# Nanobody mutations against a bacterial thioredoxin domain-containing protein

The target is a bacterial thioredoxin domain-containing protein.

Target sequence: MRTPTALSLLLLGLSPLTWACKSEPPPAYVRLQGTAPTVADAPPSRALLIVFWASWCPPCRQETPQLVALAQAPPEDLQVVVFSHDETPQAVESFFKGPPPAPLHLRLDVDKRAGDAFGVDQLPVSVLLVDGRQVARFSGPREWDAGAMRRLLERLIREPPPSAPRPLD

Starting nanobody, numbered sequentially: EVQLVESGGGLVQAGESLRLSCAASGSVSYISYAGWYRQPPGKQREGVAAINNDGPPYYAESVKGRFAISKANAKNTVYLQMNSLRPEDTAVYYCKVYESMRMYWGQGTQVTVSS

Here is the predicted structure of the unmutated complex.
């Protein structure tokens, strides 16, 4: 019997390090560990809109009603995930006058690890992931529930533009 | 663009006090958030205190009652008063400011508390 070691050697033995270096796994934000909730706790979805936000951030507050409206009735296969840069859950709850709306899947980014992984130096910033790839980045507040924005998101999810792989830590 | 400069760090004995300052300069318009973070030796950066325009200051549990954050708007300066210092407060202290949609960090100032 010929050994199938050639396949394992070709793919795993000689090139497993080079394969891993060329095509990074899904962004670390999907598997972030620690005291903050991870993206892996969100419902399964082909597309994720990851929003970096804070209750004390005036332009974040400005976009919040439309973001909630989008999250409550999203385009097919889209989930919204909010990483809050607030210091406590109580600050978020004070802003919403109760728990944050469940469709936001909100979690604290207490050590700012998700923000660092996405290179976030502004708020709000939103990143659209489709099939584990960053396909769009939105700096500043958006009219998330406006017809034009919904059509843009639907197009990006349906026909994501090609892009070079990016290492995400 | 905004630049942040921390000052006021140094070496002190346990039980003593220090006051850190973070001065924002450049095109400063409106600071809606300011905070202090610290990185102890060999550990990850952690939040210490924060102030915004909407409510009372936030403090980490380990510093409540000993530290006080304040802001002097006319000087675009954020302060951290650190009283009853302990050896475990030894860290590089960083200020963070949110201004005009951007977050800025200072370069850090060393605080060393000897027993």
């Amino acid at each position: 019997m010929r050994t199938p070691t050639a396949l394992s050697l070709l793919l795993l033995g000689l090139s497993p390090l080079t394969w891993a270096c060329k095509s990074e796994p899904p962004p670390a934000y999907v598997r972030l560990q620690g005291t903050a909730p991870t993206v892996a706790d969100a419902p399964p979805s082909r597309a994720l809109l990851i929003v970096f936000w804070a209750s004390w951030c005036p332009p974040c507050r400005q976009e919040t009603p439309q973001l909630v409206a989008l999250a409550q009735a999203p385009p097919e296969d889209l989930q919204v995930v909010v990483f809050s840069h607030d210091e406590t859950p109580q600050a978020v709850e004070s802003f919403f006058k109760g728990p944050p709306p469940a469709p936001l899947h909100l979690r604290l980014d207490v050590d700012k690890r998700a923000g660092d992984a996405f290179g976030v130096d502004q708020l709000p910033v939103s990143v659209l992931l489709v099939d584990g790839r960053q396909v769009a980045r939105f700096s500043g507040p958006r009219e998330w529930d406006a017809g034009a924005m919904r059509r843009l998101l639907e197009r990006l999810i349906r026909e994501p533009p090609p892009s070079a792989p990016r290492p995400l830590d | 663009e905004v630049q942040l400069v921390e000052s006021g760090g140094g070496l002190v004995q346990a039980g003593e006090s220090l006051r850190l300052s973070c001065a924002a300069s450049g095109s400063v318009s409106y600071i809606s958030y300011a905070g202090w973070y610290r990185q102890p030796p060999g550990k990850q950066r952690e939040g210490v205190a924060a102030i915004n325009n909407d409510g009372p200051p936030y403090y980490a549990e380990s510093v409540k009652g000993r530290f006080a954050i304040s802001k002097a708007n006319a000087k675009n300066t954020v302060y951290l008063q650190m009283n009853s210092l302990r050896p475990e407060d030894t860290a590089v202290y960083y200020c963070k400011v949110y201004e005009s949609m951007r977050m800025y960090w200072g370069q850090g100032t060393q605080v060393t508390v000897s027993s």

All structures and effects described here come from comparing computed predictions, and none has been measured.

## M101F

Q: In the binder's CDR3, M101 rests against target P59 and shares a backbone hydrogen bond with target L123. What does phenylalanine do here?

A: The variant is predicted to bind far more weakly than its parent, the starting design. It has no reliable modelled placement, but the rigid ring may be too bulky for this spot.

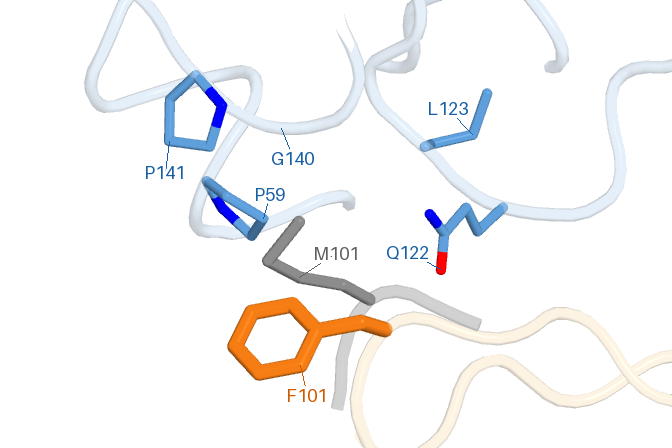
M101F near target P59, Q122 and L123, with the old side chain gray, the new one orange and target residues blue. In every panel, a dashed line is a polar contact in that particular model; the discussion ignores those that don't recur across predictions.

## S32A

Q: S32 in CDR1 only grazes target W56 and P58. What happens when alanine removes its hydroxyl?

A: S32A is expected to enhance affinity and joins the parent. The contacts stay just as faint, so they do not explain the gain.

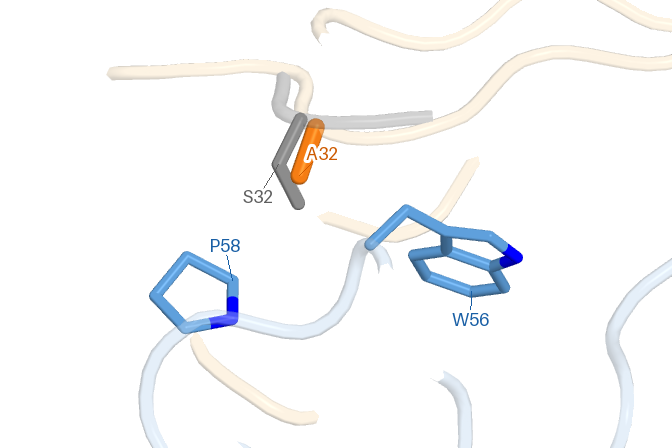
S32A beside target W56 and P58.

## Y58W/Y98F/M103Y

Q: Y58 in CDR2 lies against target E87 and T88. In CDR3, Y98 touches target W56, C57 and L123, hydrogen-bonding to the L123 backbone, while M103 meets target V120, D121 and L123. How does a new aromatic residue at each position fare?

A: The variant comes out ahead in the prediction and becomes the parent. The binder shifts, W58 keeps only target E87, and F98 retains its packing without the hydrogen bond. Y103 preserves a backbone bond to target D121, leaves V120, and reaches W56, K112 and H85, hydrogen-bonding to the last. Binder A32 now presses on target W56, and binder Y33 bonds to target K112. The wider reach of Y103 may help, though no mutation is isolated.

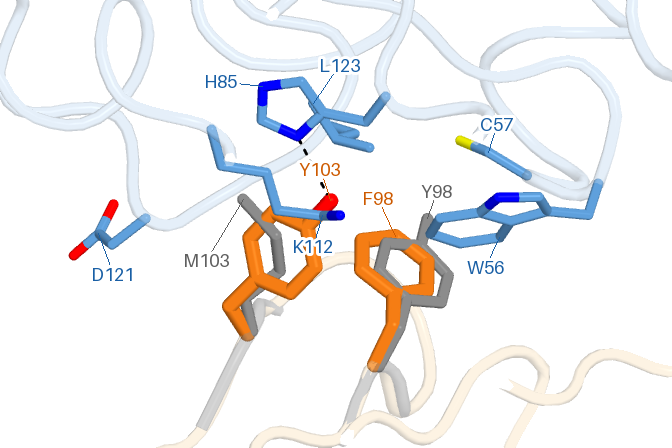
M103Y and Y98F among target W56, C57, H85, K112, D121 and L123, with the old binder overlaid on the new pose.

## A50V/D54P/S100D

Q: In CDR2, A50 touches target E87, while D54 contacts target W56 and forms a salt bridge with target R61. S100 in CDR3 brushes target P59. What follows from valine, proline and aspartate, respectively?

A: Predicted affinity falls sharply, and the parent stays. V50 still meets target E87, but P54 and D100 make no lasting contact. The binder moves, separating its A32 from target W56 and its Y33 from target K112. The lost salt bridge is one plausible cause.

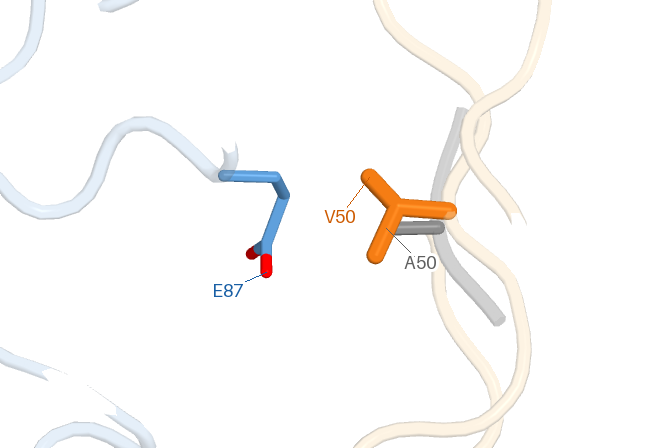
A50V next to target E87.

## F98L

Q: F98 in CDR3 sits against target W56, C57 and L123. How does leucine, also hydrophobic, compare?

A: It comes out far behind in the prediction and is dropped. No dependable binding mode emerges, suggesting that this patch needs a broad, flat ring.

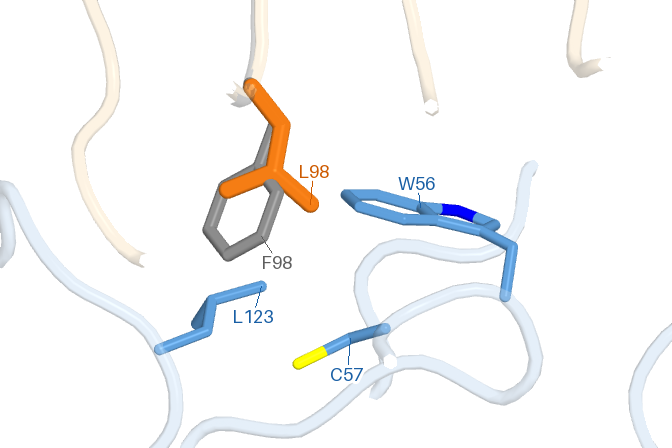
F98L overlaid on the parent's pose, with target W56, C57 and L123.

## W58S

Q: W58 in CDR2 leans on target E87. What is the effect of a small, polar serine?

A: Binding is predicted to weaken, so tryptophan stays. S58 still touches target E87, but probably buries less surface than a ring does.

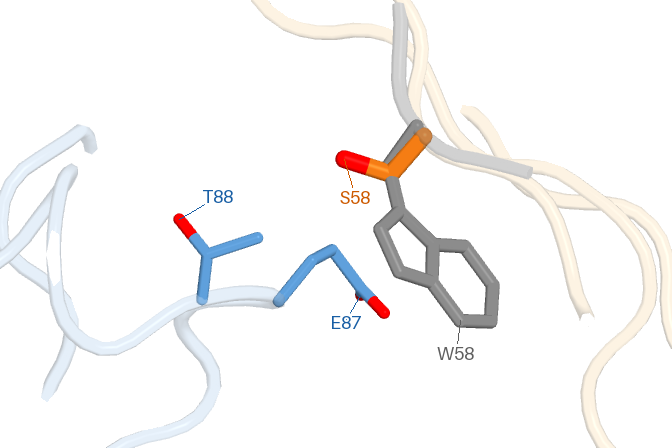
W58S beside target E87 and T88.

## Y33M/M101S/Y103F

Q: Y33 in CDR1 contacts target W56 and hydrogen-bonds to target E87 and K112. In CDR3, M101 meets target P59 and L123, and Y103 spans target W56, H85, K112, D121 and L123. What do methionine, serine and phenylalanine do together?

A: They are expected to reduce affinity greatly and are not kept. In a shifted pose, M33 has no stable contact, S101 only skims the surface, and F103 retains just target W56. Framework hydrogen bonds to target K112 and R113 also disappear. Removing both tyrosine hydroxyls may undo a polar network, though the blame cannot be divided.

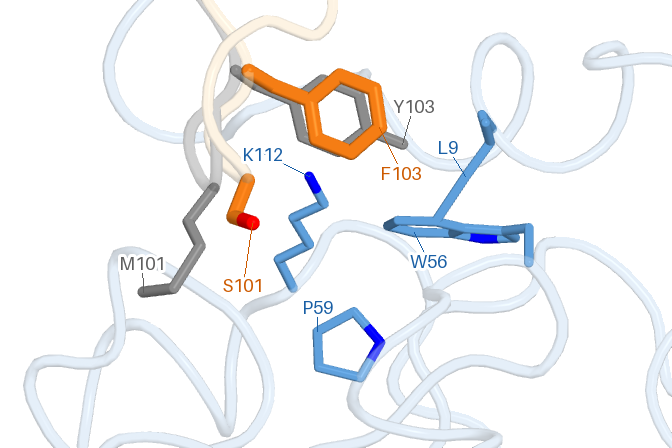
Y103F and M101S with target W56, P59 and K112, the old binder overlaid on the new pose.

## Y33K/F98A/R102Y

Q: Y33 in CDR1 engages target W56, E87 and K112. In CDR3, F98 covers target W56, C57 and L123, and R102 forms a salt bridge with target D121 while touching Q122. How do lysine, alanine and tyrosine perform?

A: The variant falls far behind the parent in the prediction, with no trustworthy placement. Losing two rings around target W56 along with a charge pair could account for this.

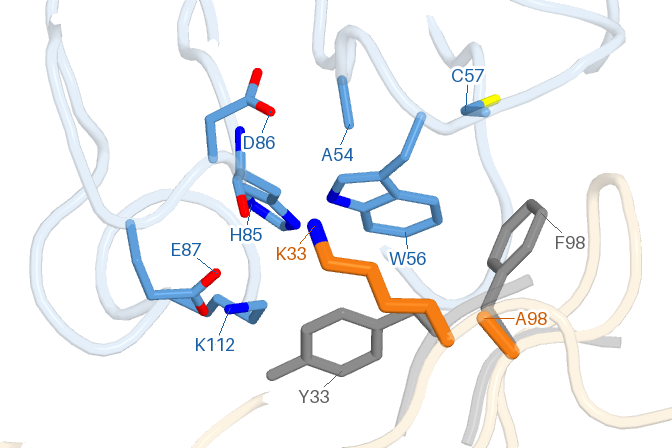
Y33K and F98A overlaid on the parent's pose, near target W56, C57, E87 and K112.

## M101S

Q: M101 in CDR3 still lies on target P59, its backbone bonded to target L123. What does serine do by itself?

A: This variant is predicted to bind more tightly and becomes the parent. S101 gives up target P59 but keeps the backbone bond, and a shift brings framework Y37 against target D111. Together with M101F, this suggests that a small side chain lets the loop settle more comfortably.

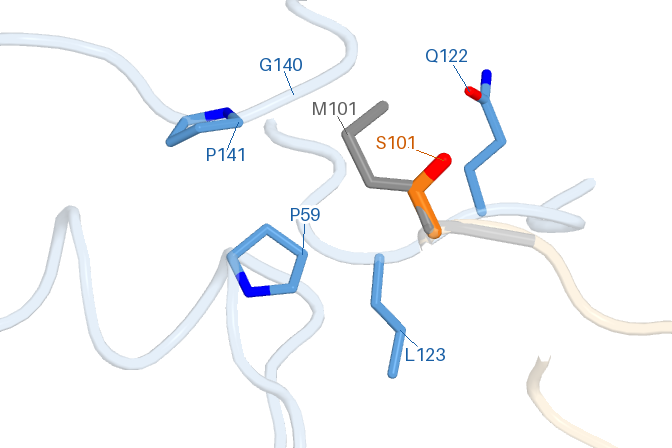
M101S near target P59, Q122 and L123.

## Y30F/K96I/R102L

Q: Y30 in CDR1 rests on target P58. In CDR3, K96 lies along target K112, and R102 pairs with target D121. What if all three become more hydrophobic?

A: A large drop in affinity is expected, so the parent is unchanged. The modelled complex is too uncertain to read, but removing two positive charges, including the partner of target D121, may be responsible.

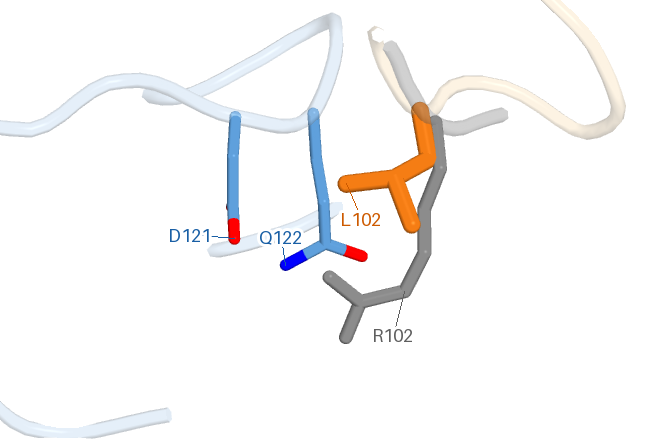
R102L overlaid on the parent's pose, beside target D121 and Q122.

## K96Q

Q: Binder K96 touches target K112, another lysine. How does neutral glutamine fare at this CDR3 position?

A: It is predicted to bind much more weakly, finds no reliable pose and is discarded. A contact between like charges does not explain this; the binder's lysine may instead support the loop's shape.

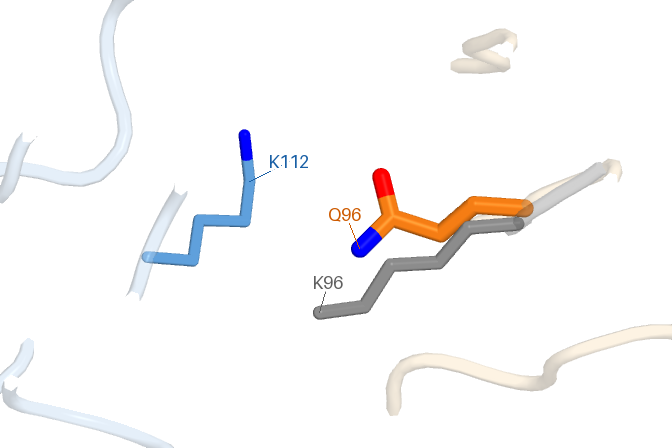
K96Q overlaid on the parent's pose, next to target K112.

## F98Y

Q: F98 in CDR3 contacts target W56, C57 and L123. What does restoring the original tyrosine do?

A: The two come out about level in the prediction, and F98 stays. As the binder shifts, Y98 regains the hydrogen bond to the target L123 backbone but loses target C57. The ring seems to matter more than the hydroxyl.

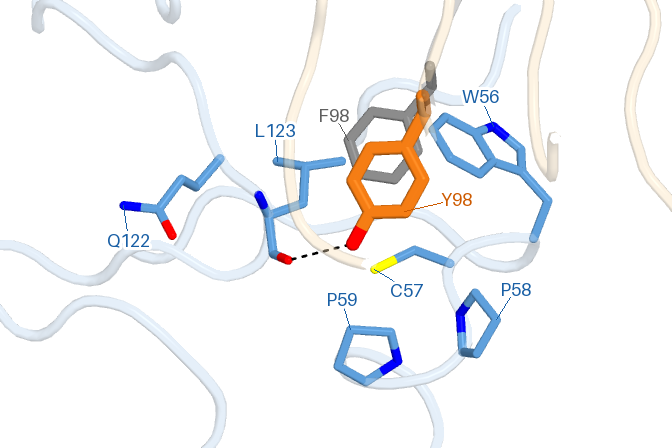
F98Y among target W56, C57 and L123.

## F98L with S101 present

Q: With serine now at binder position 101, F98 still sits on target W56, C57 and L123. How does leucine fare in this parent?

A: Once more it is expected to reduce affinity severely and is rejected. No credible pose forms, which strengthens the case for an aromatic ring.

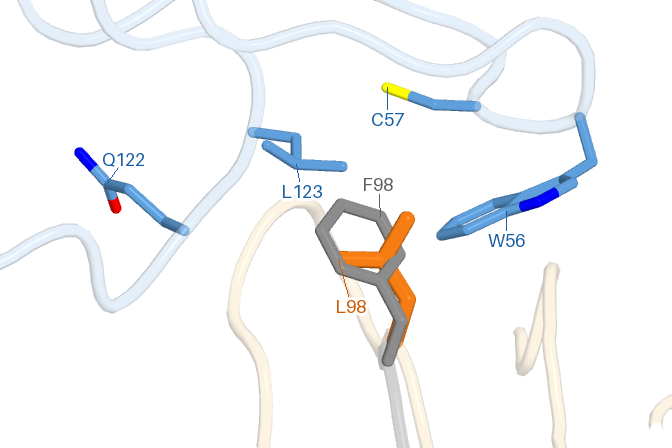
F98L with target W56, C57, Q122 and L123.

## N52Y/N53F/Y103F

Q: In CDR2, N52 touches target W56, while N53 has no regular partner. Y103 in CDR3 hydrogen-bonds to target H85 amid its other contacts. What comes of adding two rings and removing a hydroxyl?

A: The prediction puts this variant far behind the parent and cannot place it with confidence. Crowding near target W56 and loss of the H85 bond could both contribute.

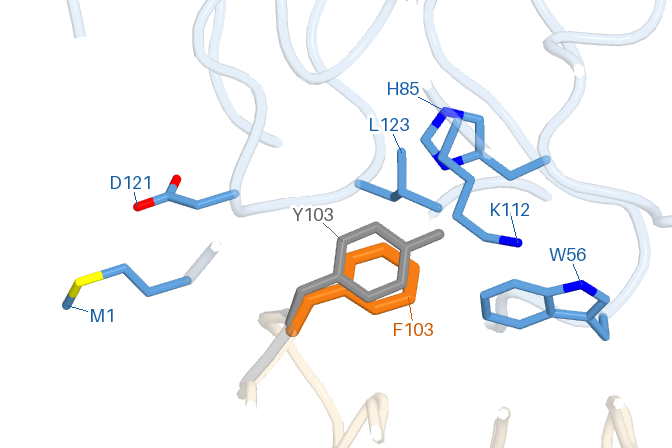
Y103F overlaid on the parent's pose, among target W56, H85, K112, D121 and L123.

## Y103F

Q: Y103 in CDR3 touches target W56, K112, D121 and L123 and bonds to target H85. What happens when only its hydroxyl is removed?

A: Weaker binding is predicted, so tyrosine stays. F103 keeps most of the packing but loses the hydrogen bond to target H85 and the contact with target K112. The pose shifts, parting binder Y33 from target K112 and binder Y37 from target D111. The hydroxyl probably helps align the wider interface.

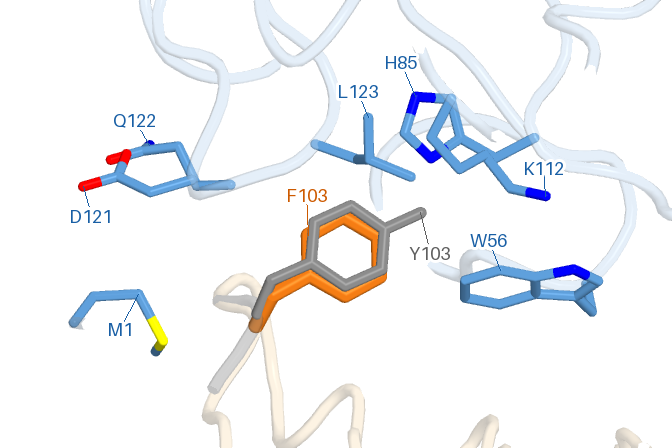
Y103F with target W56, H85, K112, D121 and L123.

## A32I/W58R/R102L

Q: A32 in CDR1 meets target W56, W58 in CDR2 meets target E87, and R102 in CDR3 pairs with target D121. What do isoleucine, arginine and leucine bring?

A: They are expected to reduce affinity steeply and are left behind. No clear pose results. Arginine could in principle pair with target E87, but extra bulk at binder position 32 or the missing salt bridge may outweigh that.

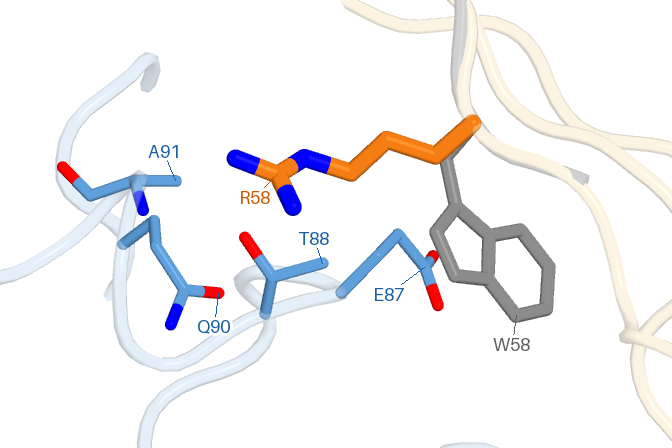
W58R overlaid on the parent's pose, near target E87 and T88.

## Y33R/W58R/Y103R

Q: Y33 in CDR1 and W58 in CDR2 both contact target E87, and Y103 in CDR3 contacts target D121. How do three arginines fare beside these acids?

A: The variant is predicted to bind far more weakly than the parent, and its placement is uncertain. Opposite charge apparently cannot replace the shape and packing of these rings.

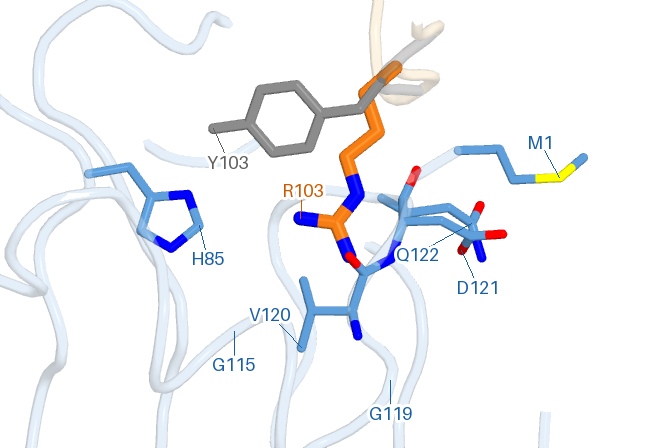
Y103R overlaid on the parent's pose, near target H85, V120 and D121.

## Y30R

Q: Y30 in CDR1 lies against target P58. What does arginine do here?

A: Predicted affinity is essentially unchanged, and the parent keeps tyrosine. The binder shifts and R30 holds no lasting contact, so touching target P58 seems to contribute little.

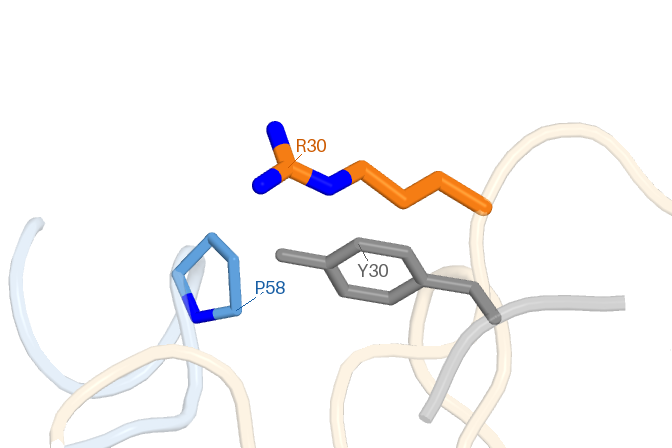
Y30R beside target P58.

## S32A/Y58W/Y98F/M101S/M103Y

The best design carries these mutations. It has a confidently modelled interface and is predicted to bind far more tightly than the starting nanobody.

Final sequence: EVQLVESGGGLVQAGESLRLSCAASGSVSYIAYAGWYRQPPGKQREGVAAINNDGPPWYAESVKGRFAISKANAKNTVYLQMNSLRPEDTAVYYCKVFESSRYYWGQGTQVTVSS

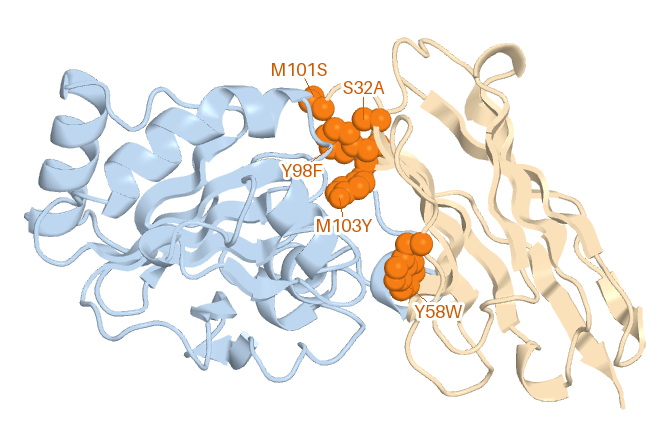
The final complex, with the target pale blue, the binder pale orange and side chains that differ from the start as orange spheres.

## What this target wants from a binder

The predictions favor aromatic residues around target W56. Binder position 98 takes phenylalanine or tyrosine, while position 103 prefers tyrosine, whose hydroxyl reaches target H85. Binder Y33 links target W56, E87 and K112, and binder R102 pairs with target D121. Both look worth keeping, although they change only alongside other mutations.

Around this core, the predictions favor lysine at binder position 96, tryptophan over serine at 58, alanine at 32, and a small serine at 101, where the backbone makes the bond to target L123. Position 30 tolerates either tyrosine or arginine.

The changes to avoid in the binder are leucine at 98, a bulky ring at 101, glutamine at 96, loss of the hydroxyl at 103, and wholesale replacement of interface rings with positive charges.